Mutating a minibinder against a DUF222 domain-containing protein

The target was a DUF222 domain-containing protein: MSDDREKMLADHRRPEGVSDETVEAVGSVSEALEWVERARGALYNFHQMMGRADLTLGEAADALRDAGHPDEADELERNVVGRNVLEGRWTFQIVEDFDDGYWTTVRDHERRIRERLMDGRRHVFEAEMKEDRRTHGRRGHEARP

The starting minibinder was: SEYSREELLEIVRAIAEYIRERLGDDPFVMETVNGLQRMAEETDSPDVVEFFVELLLNIAENN

Predicted structure:
């Protein structure tokens, strides 16, 4: 067994005395963080798309005016173009508040739980699942994903 | 995901570079692409990186 493989196995091995229930529970916390990570990427994409939508609405108002529909153009410009998506907030402020508040909080709590209960070891539940599949005779599977 | 995190990060970098070459003058796209790449490099979950590959592909296809 190579030094890299042995180190990888040790870095993901369950600490002594940790129950199956604790491994699964901590794994669930880490899984929840992964959903938050995906949601964070989607929130950044939401911010980009709303910026694009606002620009396009401004262009649409111009096009409506050029096509002879000044009342409809005025309505868009007055009520929609440049309007905050949430009252009192630009979308980049929503992203900043999420990053500074909820994101930092959830990430820090996951890390602390993992440090307290798993010696900070990552992906113990996942590594044990992959090792279990490897020992059931599945050819070619490694201990790491 | 059947791909390693490192393999998926190579894909993220390739798609991000493709987007920068084609859409580098669009500040909305650049802000998001740079943020997604940073997030992909920060996470240690290949499944999360794979989701970001999908977000980046969507940006490339729709712009």

Every structure and outcome here was computed, with nothing measured in an assay.

The first mutant combined L36Y, M39L and N63G and was predicted to be neutral, so the starting design remained the reference, the best design so far and the basis for the next mutant. In the binder's second helix, L36 had rested against target G41, whereas tyrosine only grazed G41 and N45. Leucine at 39 kept methionine's contacts with target R40 and Y44 but not G41, and the binder's terminal residue lost a faint touch on target R52. New contacts elsewhere may have offset these losses.

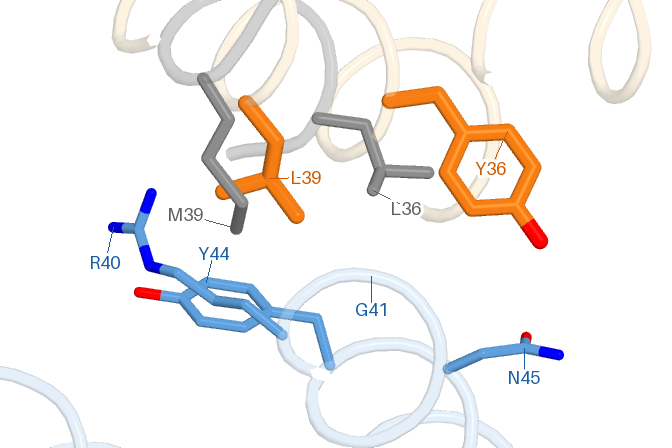
Binder mutations M39L and L36Y beside target R40, G41, Y44 and N45, with old side chains in gray, new ones in orange and target residues in blue. These views use one predicted model apiece and draw its polar contacts as dashes; only those that persist from model to model count as bonds in the text.

S4R left predicted affinity about the same and was not kept. Neither serine nor arginine at this binder loop position made a lasting contact with the target.

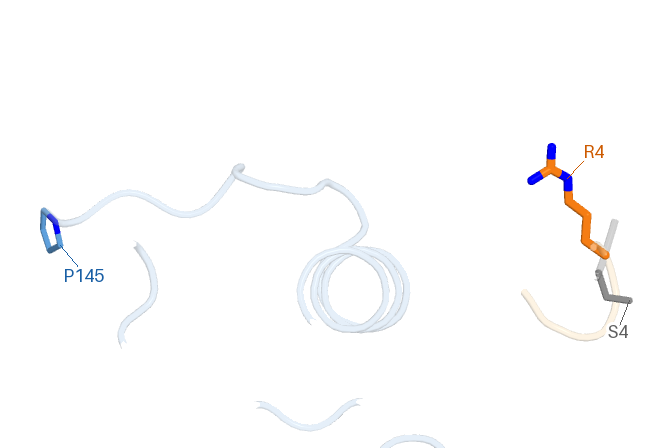
Binder mutation S4R, shown with target P145.

L36N with N63E was predicted to be tolerated, and the reference stayed as it was. Asparagine traded leucine's packing against target G41 for a hydrogen bond to target N45, while binder E63 found no steady partner. Position 36 thus seemed able to accept a polar side chain with a partner nearby.

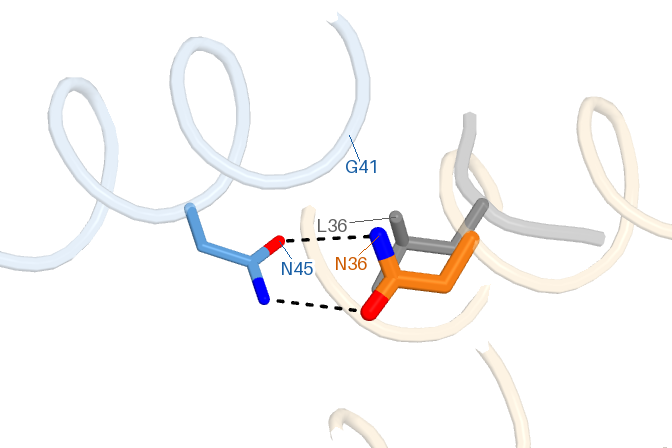
Binder mutation L36N beside target G41 and N45.

F52M, in the binder's third helix, was predicted to be neutral and was set aside. Phenylalanine had lain against target E37 and G41, and methionine reached only G41. Glycine leaves a helix surface exposed, and either hydrophobic side chain could apparently cover it.

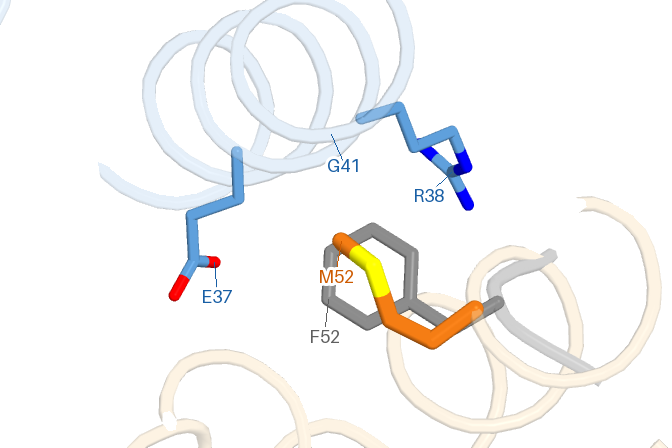
Binder mutation F52M near target E37, R38 and G41.

With E31K and S45P, predicted affinity was lower, and both were dropped. Binder E31, in the second helix, had hydrogen-bonded to target H47, and the binder's loop residue S45 to target E34. The mutant could not be placed reliably on the target, so its contacts were unknown. Lysine reverses a charge, and proline removes both a hydroxyl and a backbone NH, so either could have been responsible.

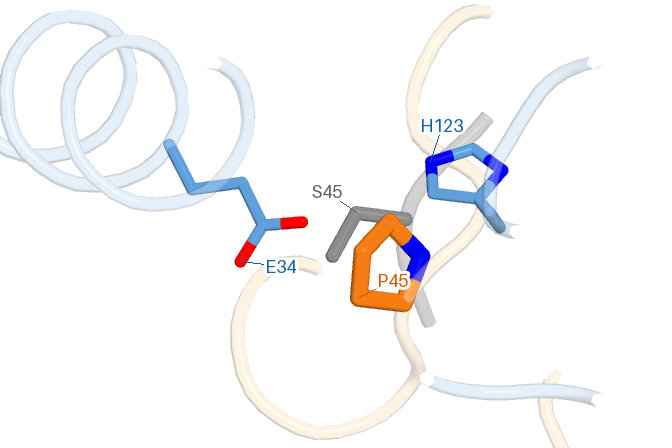
Binder mutation S45P with target E34 and H123.

F28V and L55I together were predicted to boost binding, and this mutant became the reference. In the binder's second helix, valine settled against target H47 and Q48, where phenylalanine had met G51. In the third, isoleucine retained leucine's contact with target G41 and added N45. Both new side chains branch close to the backbone, which may suit closely packed helices, but this mutant could not separate their effects.

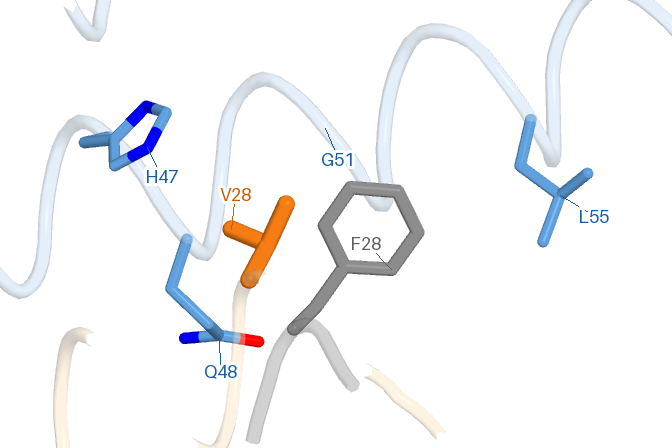
Binder mutation F28V among target H47, Q48, G51 and L55.

The pair M39L and I55M was predicted to be severely damaging and was discarded. Binder M39 had covered target R40, G41 and Y44, and binder I55 had covered G41 and N45, but no dependable arrangement emerged for the mutant. Because M39L had appeared in a neutral mutant, suspicion fell more on the long, flexible methionine at 55.

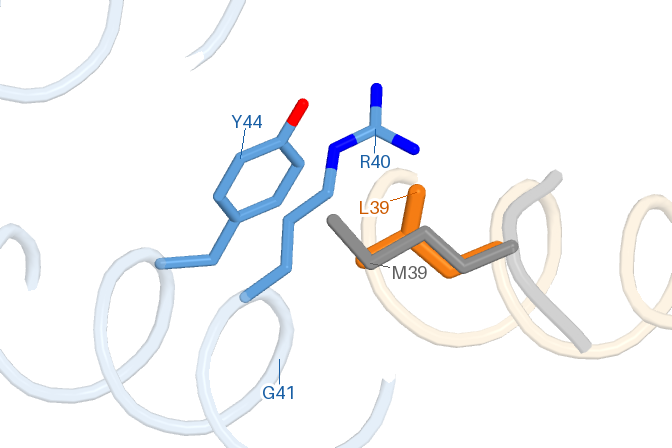
Binder mutation M39L beside target R40, G41 and Y44.

E17A, M39A and F52Y came next; the modelled interface improved, and all three entered the reference. Tyrosine preserved the ring's packing against target E37 and G41 and added a hydrogen bond to the E37 backbone. Alanine at 39 touched only target R40, and the room it left may have helped binder L36 reach target Y44 and binder E42 form a salt bridge with R40. Position 17, in the binder's first helix, had no stable contact before or after. The gain belonged to the set as a whole.

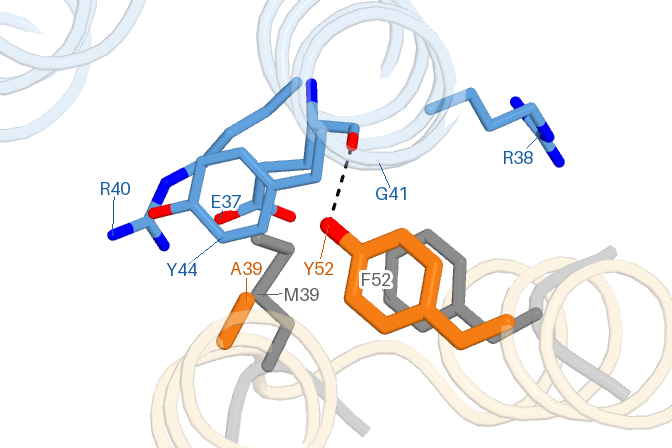
Binder mutations F52Y and M39A with target E37, R38, R40, G41 and Y44.

Combining E42D, I55A and N63Q made predicted affinity much lower, so the reference was retained. Aspartate at 42 maintained the salt bridge to target R40 and the contact with target W103. Alanine, however, lost isoleucine's packing against target G41 and N45, and glutamine lost the hydrogen bonds that binder N63 had by then formed with target Q48 and R52. The binder also shifted on the target. The losses at 55 and 63 seemed the likelier causes.

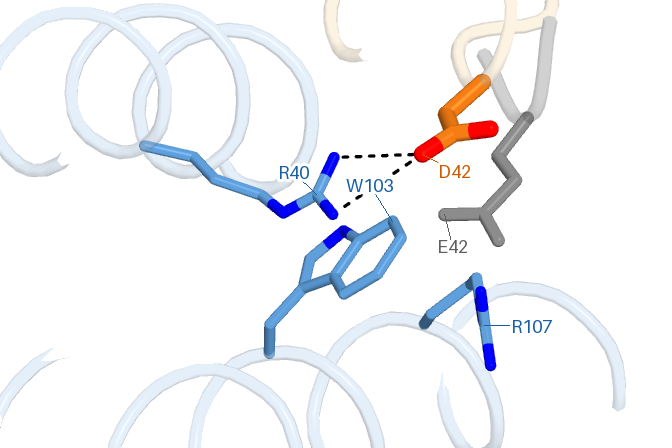
Binder mutation E42D near target R40, W103 and R107.

E31F, made alone, was predicted to be beneficial and was carried forward. In the reference, glutamate had offered a hydrogen bond to target H47. Phenylalanine instead nestled among target Y44, H47, F92 and V95, and binder V28 also came against H47. Covering this aromatic and aliphatic patch with a nonpolar ring was probably worth more than the polar bond it replaced.

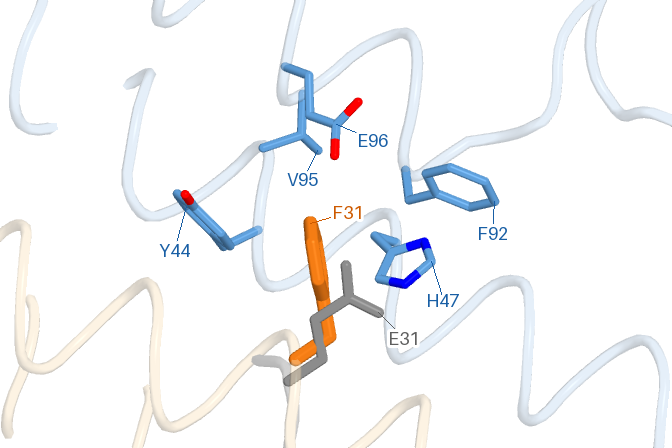
Binder mutation E31F among target Y44, H47, F92, V95 and E96.

V29Q with I55A was predicted to diminish binding sharply, and neither was adopted. Glutamine in the binder's second helix leaned on target Q48, which valine had only brushed. Alanine at 55 made a backbone hydrogen bond to target N45 but gave up the packing against G41 and N45. Both mutants containing I55A had now fared badly, suggesting that a methyl group was too small here, although neither tested it alone.

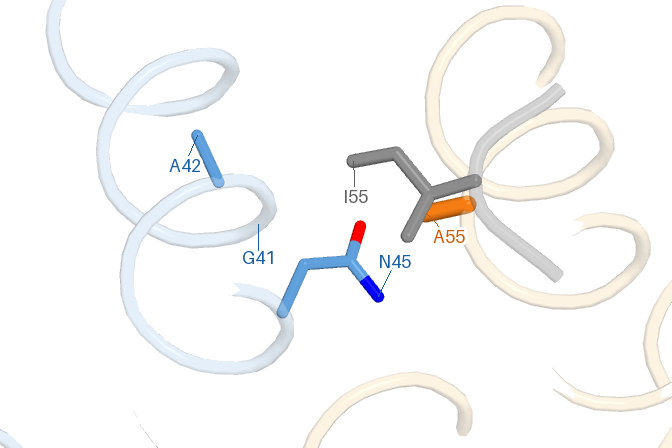
Binder mutation I55A beside target G41, A42 and N45.

When V48A and F51M were introduced into the binder's third helix, the modelled interface deteriorated greatly, and the reference stood. Valine had fitted against target E34 and E37, while alanine scarcely reached E37. Methionine kept phenylalanine's contact with target R38 and added A42. Binder S45 lost its hydrogen bond to target E34, and binder Y52 its packing against E37. This end of the interface had probably loosened, despite a new salt bridge from binder D47 to target R38.

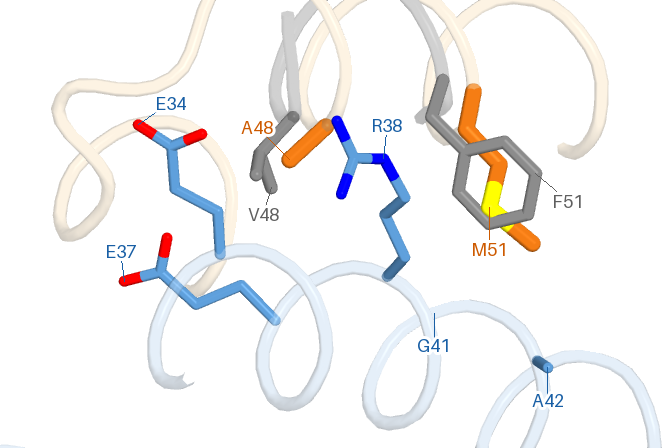
Binder mutations F51M and V48A with target E34, E37, R38, G41 and A42.

I55L, a return to the starting residue, was predicted to be deleterious, so isoleucine stayed. Leucine still lay against target G41 and N45 and even added a backbone hydrogen bond to N45, so the contacts did not explain the decline. This single mutation did isolate a preference for isoleucine, perhaps a matter of side-chain shape.

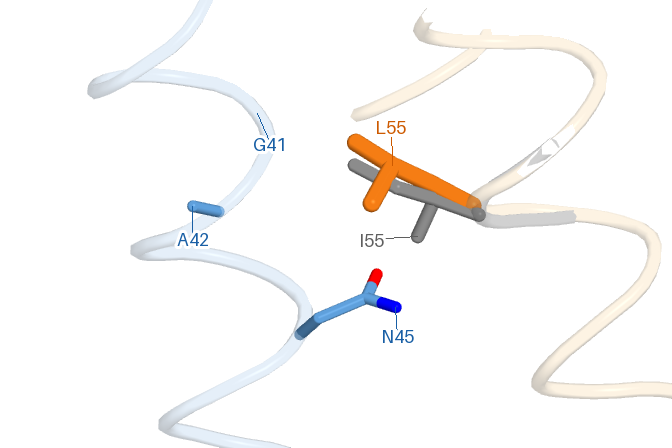
Binder mutation I55L beside target G41, A42 and N45.

For Y52F with N58D, predicted affinity was lower, and the pair was not kept. Phenylalanine preserved the packing against target E37 and G41 but had no hydroxyl to bond with the E37 backbone, and binder E42 lost touch with target W103. Position 58, in the binder's third helix, had no persistent contact in either form, making the missing hydroxyl the more plausible cause.

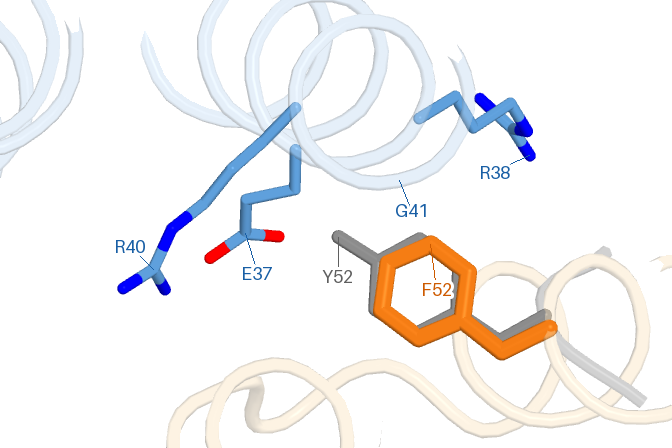
Binder mutation Y52F near target E37, R38, R40 and G41.

V28W with N58D was predicted to be advantageous and became the reference. Valine had touched target H47 and Q48, whereas tryptophan spanned H47 and G51. Binder T32 gained a hydrogen bond to the backbone of target Q48, while binder N63 lost its bond to that residue. Since binder D58 again had no steady partner, the broad indole ring was the likelier contributor, though it was not tested alone. It may have combined phenylalanine's reach to G51 with valine's contact at H47.

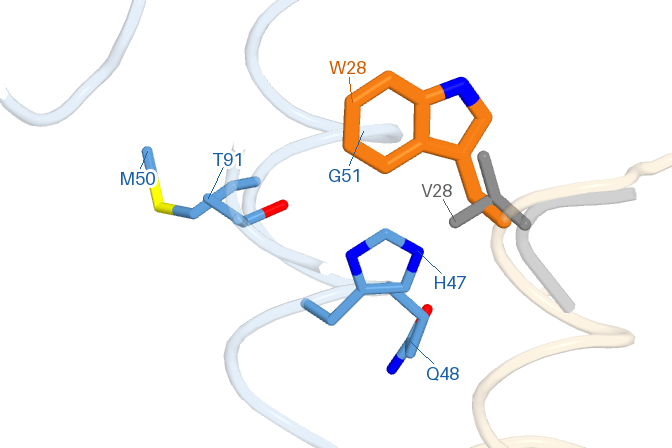
Binder mutation V28W among target H47, Q48, M50, G51 and T91.

F31R, G35Y and E42R, all in the binder's second helix, were predicted to be strongly deleterious and were left out. The mutant had no trustworthy placement, so only the old contacts offered clues. Arginine at 31 put a charge where phenylalanine had met target Y44, H47, F92 and V95. Tyrosine added bulk where binder G35 had skimmed target Y44, and arginine at 42 replaced the salt bridge partner of target R40 with a like charge. Any of these could have disrupted the fit.

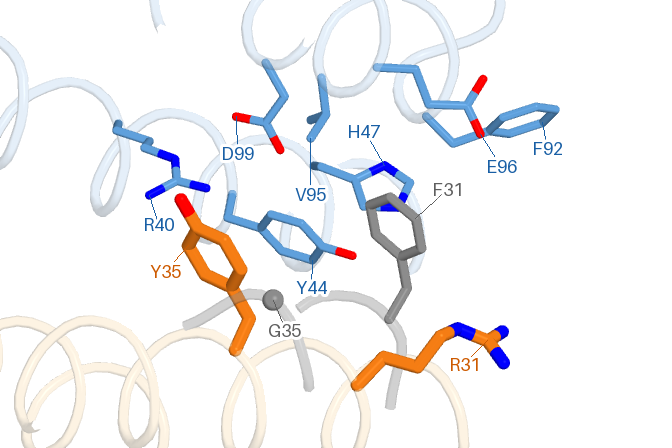
Binder mutations F31R and G35Y with target R40, Y44, H47, F92, V95, E96 and D99.

The best design overall carried E17A, F28W, E31F, M39A, F52Y, L55I and N58D relative to the start. Its predicted affinity was far higher, and its interface was modelled with confidence.

Its sequence was: SEYSREELLEIVRAIAAYIRERLGDDPWVMFTVNGLQRAAEETDSPDVVEFYVEILLDIAENN

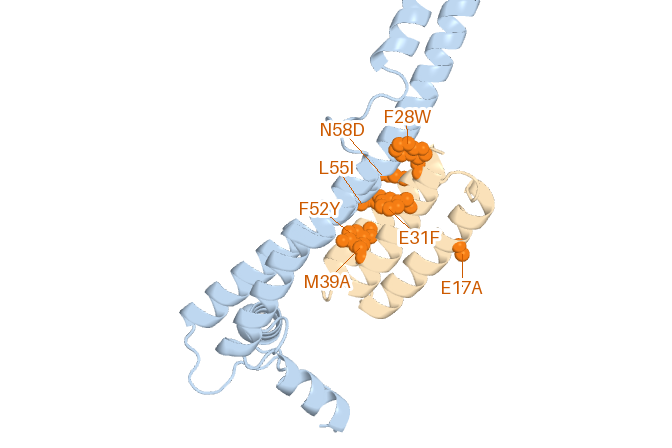
The whole final complex, with the target in pale blue, the binder in pale orange and side chains that differ from the start as orange spheres.

Against this target, the predictions favored a binder that covered the helical surface around target G41 and G51 with well-fitted, largely nonpolar side chains. The clearest evidence, from single mutations, supported phenylalanine at binder position 31, against target Y44, H47, F92 and V95, and isoleucine at 55, against target G41 and N45. Combined mutations pointed to tryptophan at 28, tyrosine at 52 for its bond to the target E37 backbone, and a small residue at 39, with binder V48 and F51 retained. Polar contacts surrounded this core: binder D26, E42 and D44 paired with target R52, R40 and R122, respectively, and binder T43 and S45 hydrogen-bonded to target E37 and E34.

The predictions disfavored leucine at binder position 55. With less certainty, because the mutations came in groups, they also argued against alanine or methionine at 55, positive charge at 31 or 42, bulk at 35, proline at 45 and a smaller side chain at 48.